Researcher: The target is large ribosomal subunit protein eL33 from Tetrahymena thermophila: MAKTSTSPVAPTRLWVKAAFTGFRRSKHTQNSNQALLKLQNVNTKEDVAFYQGKRVVYIYKGQKKNGSNYRTIWGRIGKAHGNNGVAVARFAHNLPPQAIGSVLRVMLYPNRA

The starting antibody Fv, numbered sequentially along each chain, is: VH: QVQLVQSGAEVKKPGASVKVSCKGSGYTFTDADIHWVRQAPGQRLEWIGEIFPLLMLARYNQKFKGRVTLTVDISASTAYMELSSLRSEDTAVYYCAREELTGLELDIWGQGTLVTVSS VL: DVVMTQSPLSLPVTPGEPASISCRSSQSLSSKVLQNGFNWYLQKPGQSPQLLIYGVSNRASGVPDRFSGSGSGTDFTLKISRVEAEDVGVYYCMQGWQSPDTFGQGTKVEIK

A model of the two together, with the target as the first chain:
């Protein structure tokens, strides 16, 4: 069988889940710029390292504007928090508190270096 | 009313491919992921993968990696699952199911598509 | 893969009596956020599965209050306070947090 073309007919990107479990502990609300993310199938600090620098997105339904209901807040995965597969992430805008418990989407093809 | 309507039953020979469609209605198609789940006769439900139409994001069960391709046609509000290199053990009812953007549950299921693989 | 193990696999019941189905995961769902991926589905005879309970304990729209879910960690339970004839079918637990998503074997509930 001849090799079939896998040309970019369907530009599907792979992703993994991250759960937004809360903000990193801070003394005041001004330090809520660091989100704690539990990464899917990641259980150790070493495994978190693979994800450092990868892009992550929070997608939510906002008011309809120009035919789109969706808003996004993009961020990046930072260093591990503890030893249990949790990472600190920083987002372009602080995530809203009501997003705690939400599933975020971590892109597997990031600019790590 | 929200519903998912799938294409009809298929009979295939080993080595062939099948493409099952799943048309969503009653909601904005890009508001949710579409999951694919199959059930072989007398067996438990088995997750195949999911696709998020808005950003063309997909996750696959590694058991099927290399044989399954998930695609969507947003203008037709339709998701597709293509399974290649069919074997007799791929005989199953194939379901699509909706997962709303903020949920982790499959709240609406298609009627199922029987795919039979026999020589 | 996370293995979901249901007990019993067959559950004959008399209408009006309570029923209880257990589901054990091979890996702990150690926090409430991770437990949000734990669901129960009912597949009635000849039908597609339907969502019954999501996030361990929340009833899906239209599900009667005789159904309740509970549990944490590795152990989860679905209870039916009074079984009715329309409750027959196969009940599946499911976890959707660890990839791949996985289902239990199913528990067939039938009227004896």

Modeller: All structures and binding outcomes here are computed, not measured.

Researcher: In the light chain (LC), Trp97 rests against the target's Lys17, Ala18, Ala19 and Gln40. Does LC W97Y make the binder less sticky?

Modeller: No, it is predicted to be about as sticky. Tyrosine hydrogen-bonds to the target backbone at Ala19 and Lys38, perhaps offsetting lost packing. The starting design remains the template, our best so far.

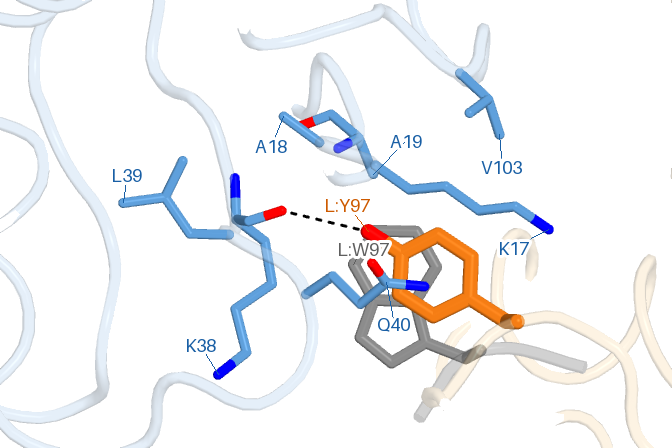
LC W97Y, old side chain gray and new orange, with target residues including Lys17, Ala19 and Lys38 in blue. Only one of the repeated predictions is pictured each time, with dashes for its possible hydrogen bonds; some don't hold up in repeat predictions, and the text doesn't count them.

Researcher: In the heavy chain (HC), Thr30 has no steady contact, and Met56 pairs backbones with target Arg13. Does HC T30W with M56N enhance affinity?

Modeller: No, predicted affinity is comparable. The tryptophan meets target Tyr70 and the asparagine bonds to target Pro11's backbone, but other contacts with Tyr70 disappear, possibly cancelling the gain.

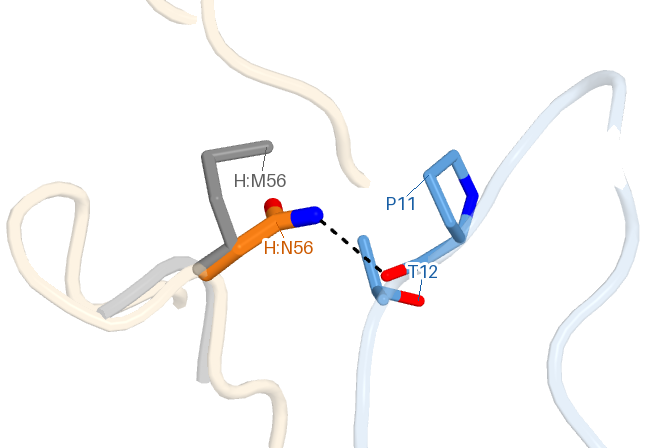
HC M56N beside target Pro11 and Thr12.

Researcher: HC Leu54 only grazes target Tyr70. Does L54D make the binder less effective?

Modeller: Yes, far less in the prediction, and no reliable pose emerges. So faint a contact hardly explains this, though a charge may be costly among the loop's hydrophobic residues.

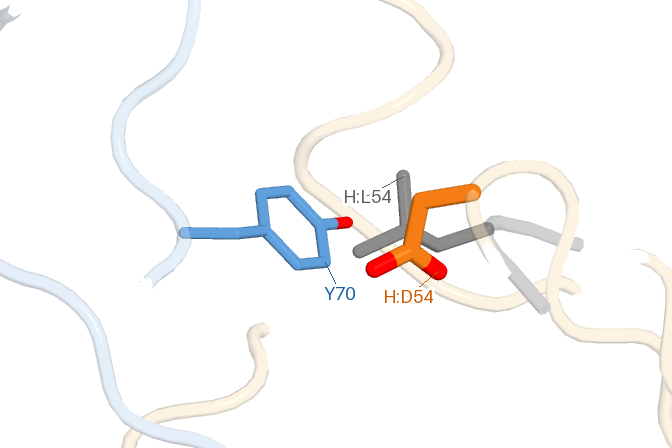
HC L54D with target Tyr70.

Researcher: HC Phe52 lies against target Ile59 and Arg105. Verdict on F52W?

Modeller: Neutral, as modelled. The larger ring also reaches target Trp15 and Met107, but HC Met56 loses its backbone bond to target Arg13, suggesting an even trade.

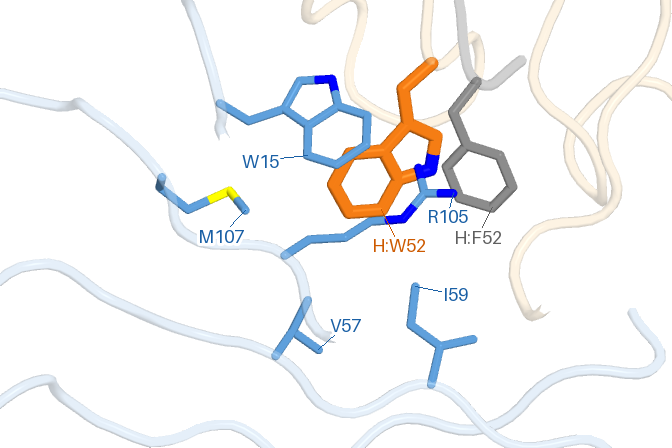
HC F52W among target Trp15, Ile59, Arg105 and Met107.

Researcher: HC Leu57 touches target Arg13, Trp15, Arg105 and Met107, HC Leu101 touches target Ile59 and Tyr70, and LC Asn36 has no stable partner. Is binding preserved with HC L57M, HC L101Y and LC N36Q?

Modeller: No, predicted binding is reduced. The methionine adds target Ile59 and Trp74, and the tyrosine bonds to Ile59's backbone, but LC contacts with target Gly101 and Asn41 are lost. The added bulk may shift the binder, though no single replacement can be blamed.

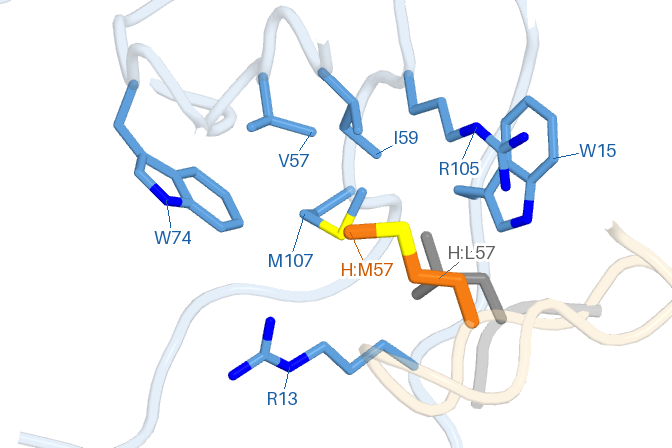
HC L57M among target Arg13, Trp15, Ile59 and Trp74.

Researcher: Back at HC Phe52, over target Ile59 and Arg105, what does F52Y do to affinity?

Modeller: It leaves computed affinity about the same. Tyrosine keeps both partners, and its hydroxyl appears to add little.

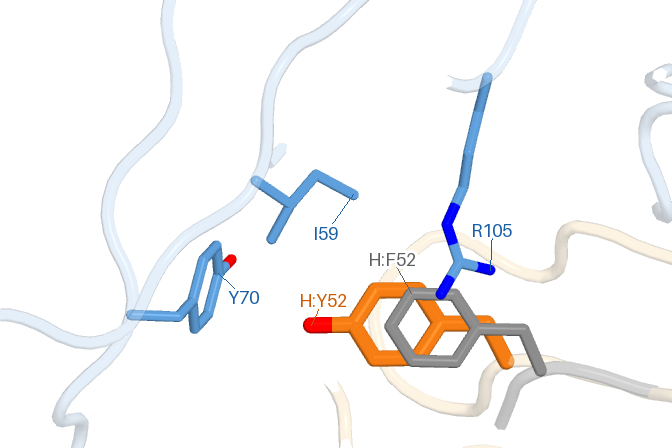
HC F52Y with target Ile59, Tyr70 and Arg105.

Researcher: HC Leu57 still sits against target Arg13, Trp15, Arg105 and Met107. Is the L57A mutant less sticky?

Modeller: No, it is predicted to be stickier, and becomes the template. Alanine keeps Arg13 and Trp15, while HC Glu50 and Phe52 now reach Trp15 too. A small side chain probably lets its neighbours settle closer.

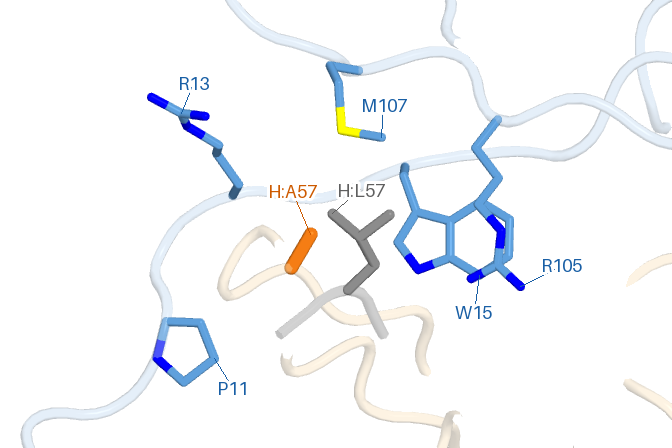
HC L57A with target Arg13, Trp15, Arg105 and Met107.

Researcher: HC Leu54 now lacks a steady contact, LC Gln98 brushes target Gln40 and Asn41, and LC Ser99's backbone bonds to that Asn41. Does HC L54Y with LC Q98N and S99Q enhance affinity?

Modeller: No, predicted affinity is diminished. The tyrosine finds target Thr72, and the LC positions keep their contacts. HC Glu100 loses a salt bridge to target Lys61, but the cause of the decline is unclear.

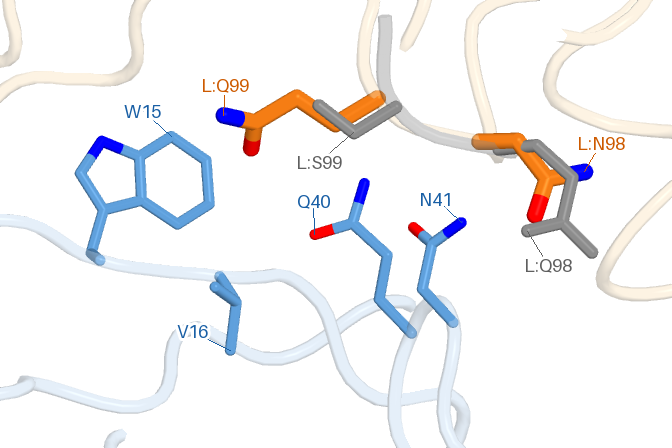
LC Q98N and S99Q near target Gln40 and Asn41.

Researcher: HC Met56 now skims the target around Pro11, HC Leu104 touches target Val103, and LC Val33 touches target Ala19 and Gly101. Do HC M56N, HC L104Y and LC V33T make binding less effective?

Modeller: No, slightly more effective by prediction, so this mutant becomes the template. Asparagine, tyrosine and threonine hydrogen-bond to the target backbone at Ala10, Val103 and Gly101, respectively. Satisfying exposed backbone groups plausibly helps, although the credit belongs to the set.

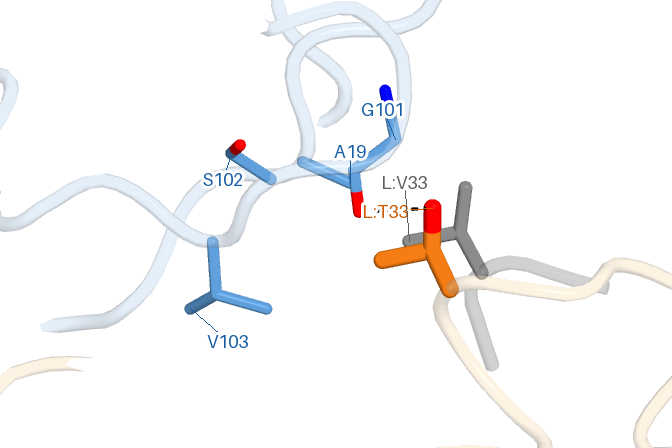
LC V33T beside target Ala19 and Gly101.

Researcher: HC Asp33 forms a salt bridge with target Arg105, HC Glu50 touches target Trp15, and HC Leu101 covers target Ile59 and Tyr70. Verdict on HC D33L, E50Y and L101D together?

Modeller: Strongly detrimental in the prediction, with no trustworthy pose. Removing a salt bridge and putting a charge on a hydrophobic patch could both contribute.

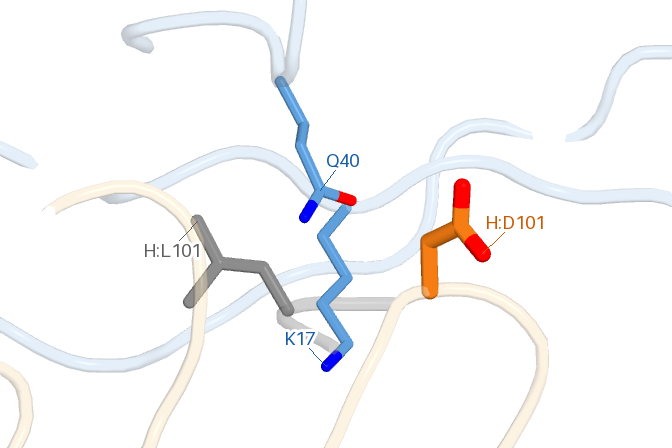
HC L101D, with the old binder laid onto the new pose, and target Lys17 and Gln40.

Researcher: LC Thr33 bonds to target Gly101's backbone. Is binding preserved with T33E?

Modeller: Yes, essentially preserved, as modelled. Glutamate lies against target Ala19 and Gly101, while LC Asn36 picks up a bond to that backbone, perhaps compensating.

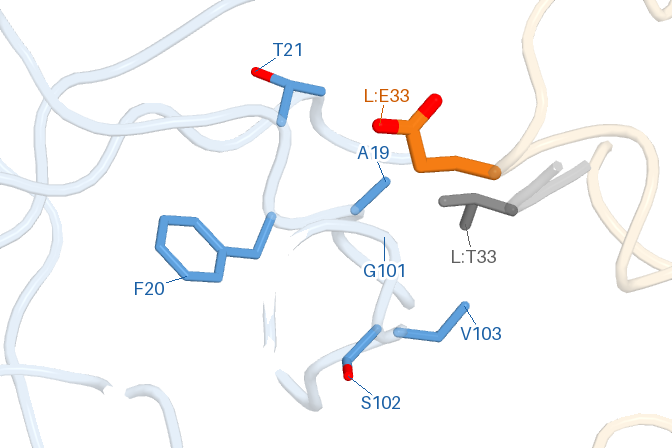
LC T33E near target Ala19 and Gly101.

Researcher: HC Phe52 now contacts target Trp15, Ile59, Arg105 and Met107, while LC Asn36 has no regular partner in the template. What does HC F52T with LC N36K do to affinity?

Modeller: Predicted affinity hardly moves. Threonine hydrogen-bonds to target Arg105 and lysine to target Gly101's backbone, so polar contacts may make up for the missing ring.

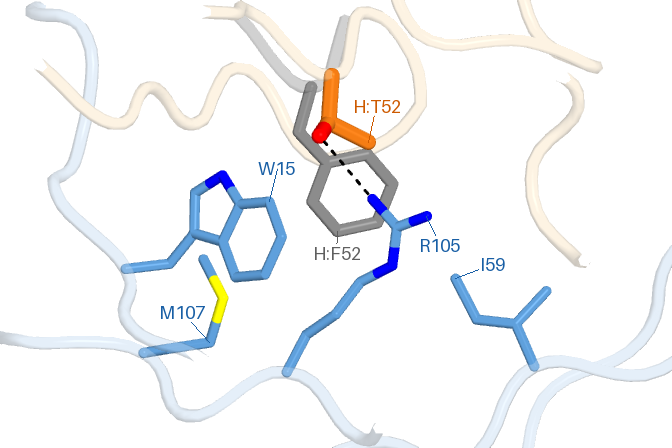
HC F52T with target Trp15, Ile59, Arg105 and Met107.

Researcher: LC Asn36 is still unengaged, and LC Gln98 lightly touches target Gln40 and Asn41. Does LC N36K with Q98Y make the binder less sticky?

Modeller: No, it is predicted to be slightly stickier, and both replacements enter the template. Lysine again bonds to target Gly101's backbone. The tyrosine makes little contact, but neighbouring LC Trp97 gains target Lys38 and Leu39, so the benefit may be partly indirect.

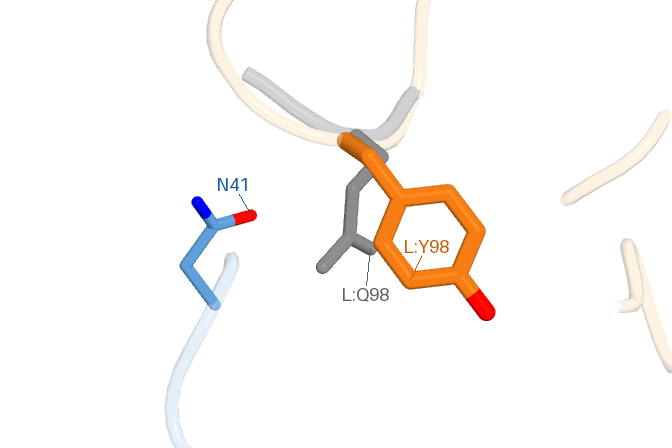
LC Q98Y beside target Asn41.

Researcher: HC Glu50 touches target Trp15, and LC Trp97 spans target Lys17 to Ala19 and Lys38 to Gln40. Does HC E50M with LC W97V enhance affinity?

Modeller: No, computed affinity is comparable. Methionine keeps Trp15, and valine gives up the ring's packing but bonds through its backbone to Lys17 and Gln40. Those bonds may help hold the loop in place.

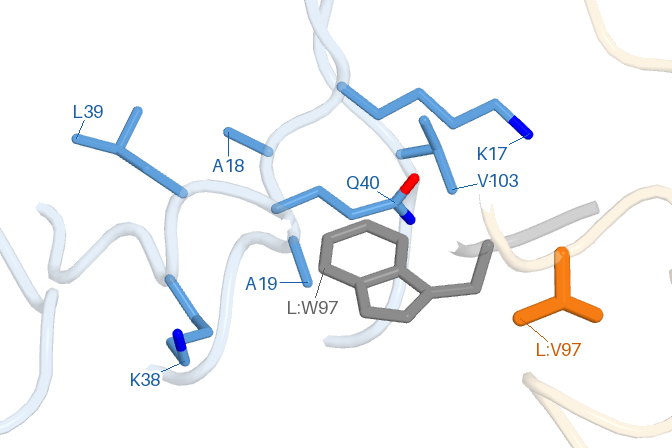
LC W97V with target Lys17, Ala19, Lys38 and Gln40.

Researcher: HC Glu50 and Arg59 both touch target Trp15, the arginine also lying against the like-charged target Lys17, and LC Thr33 bonds to target Gly101. Do HC E50L, HC R59F and LC T33Y make binding less effective?

Modeller: Yes, predicted binding is far weaker. Leucine keeps Trp15, but phenylalanine moves to target Leu14, and tyrosine gains target Thr21 and Ile100 while losing the Gly101 bond. HC Asn56 also stops pairing backbones with target Arg13, suggesting that the combination unseats the loop.

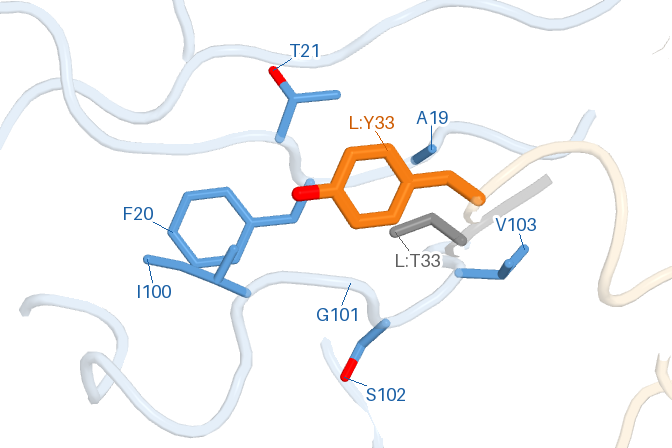
LC T33Y among target Ala19, Thr21, Ile100 and Gly101.

Researcher: HC Phe52 covers the patch around target Ile59 and Arg105, and HC Ala58 pairs backbones with target Arg13 and Trp15. Verdict on HC F52T with A58V?

Modeller: Neutral, by prediction. Threonine again bonds to Arg105, and valine adds target Thr12 and Leu14. The backbone pairing survives, which may explain the tolerance.

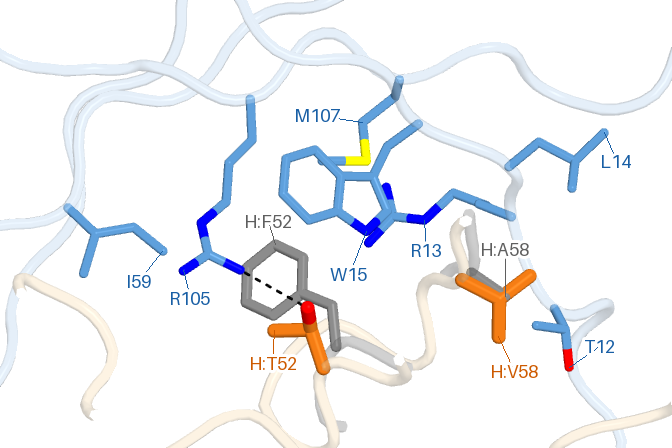
HC F52T and A58V with target Thr12, Leu14, Trp15 and Arg105.

Researcher: LC Trp97 still bridges the target segments around Ala18 and Leu39. Is binding preserved with W97F?

Modeller: Not quite, predicted binding is slightly reduced. Phenylalanine touches target Lys17, Ala19 and Val103 but no longer lies along Lys38 to Gln40. Lost packing alone is a doubtful explanation, since the valine mutant holds up; HC contacts with target Gly67 to Asn69 also disappear here.

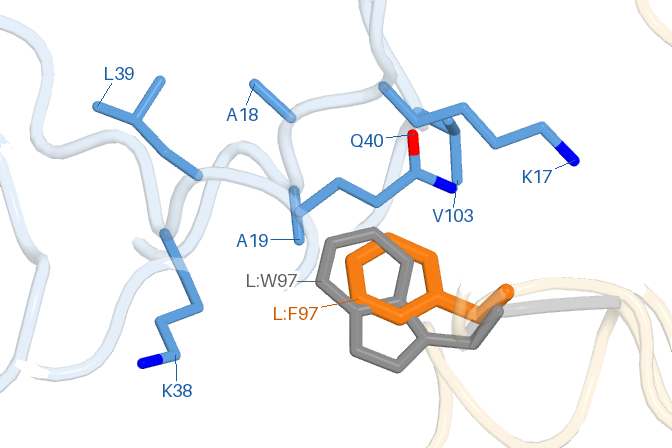
LC W97F with target Lys17, Ala19, Gln40 and Val103.

Researcher: Which design ranks highest overall?

Modeller: The template carrying HC M56N, L57A and L104Y with LC V33T, N36K and Q98Y. It is predicted to bind far better than the start, with a confidently modelled interface: VH: QVQLVQSGAEVKKPGASVKVSCKGSGYTFTDADIHWVRQAPGQRLEWIGEIFPLLNAARYNQKFKGRVTLTVDISASTAYMELSSLRSEDTAVYYCAREELTGYELDIWGQGTLVTVSS VL: DVVMTQSPLSLPVTPGEPASISCRSSQSLSSKTLQKGFNWYLQKPGQSPQLLIYGVSNRASGVPDRFSGSGSGTDFTLKISRVEAEDVGVYYCMQGWYSPDTFGQGTKVEIK

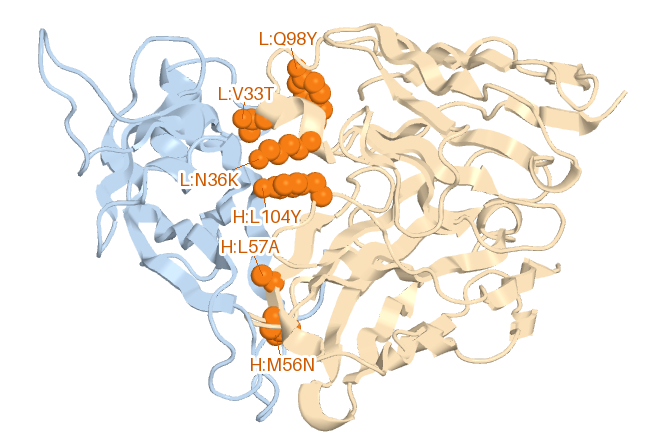
The final complex, target pale blue and binder pale orange, with side chains that differ from the start as orange spheres.

Researcher: What does this target want from a binder?

Modeller: The predictions favor hydrogen bonds to its exposed backbone. HC positions 56 to 58 run along the target strand at Arg13 and Trp15, where a small residue at HC 57 gives the clearest single gain. In combination, polar side chains at HC 56, HC 104, LC 33 and LC 36 suit the target backbone at Ala10, Val103 and Gly101.

The favored design also keeps acidic HC Asp33 on target Arg105, hydrophobic HC Leu101 on target Ile59 and Tyr70, and HC Arg59 on target Trp15. HC 52 accepts aromatic rings or, in the pairings tried, threonine. LC 97 packs broadly as tryptophan, and no alternative tried improves on it.

The predictions argue against aspartate at HC 54, against losing the Arg105 salt bridge while charging HC 101, and against bulky combinations that disturb the backbone pairing.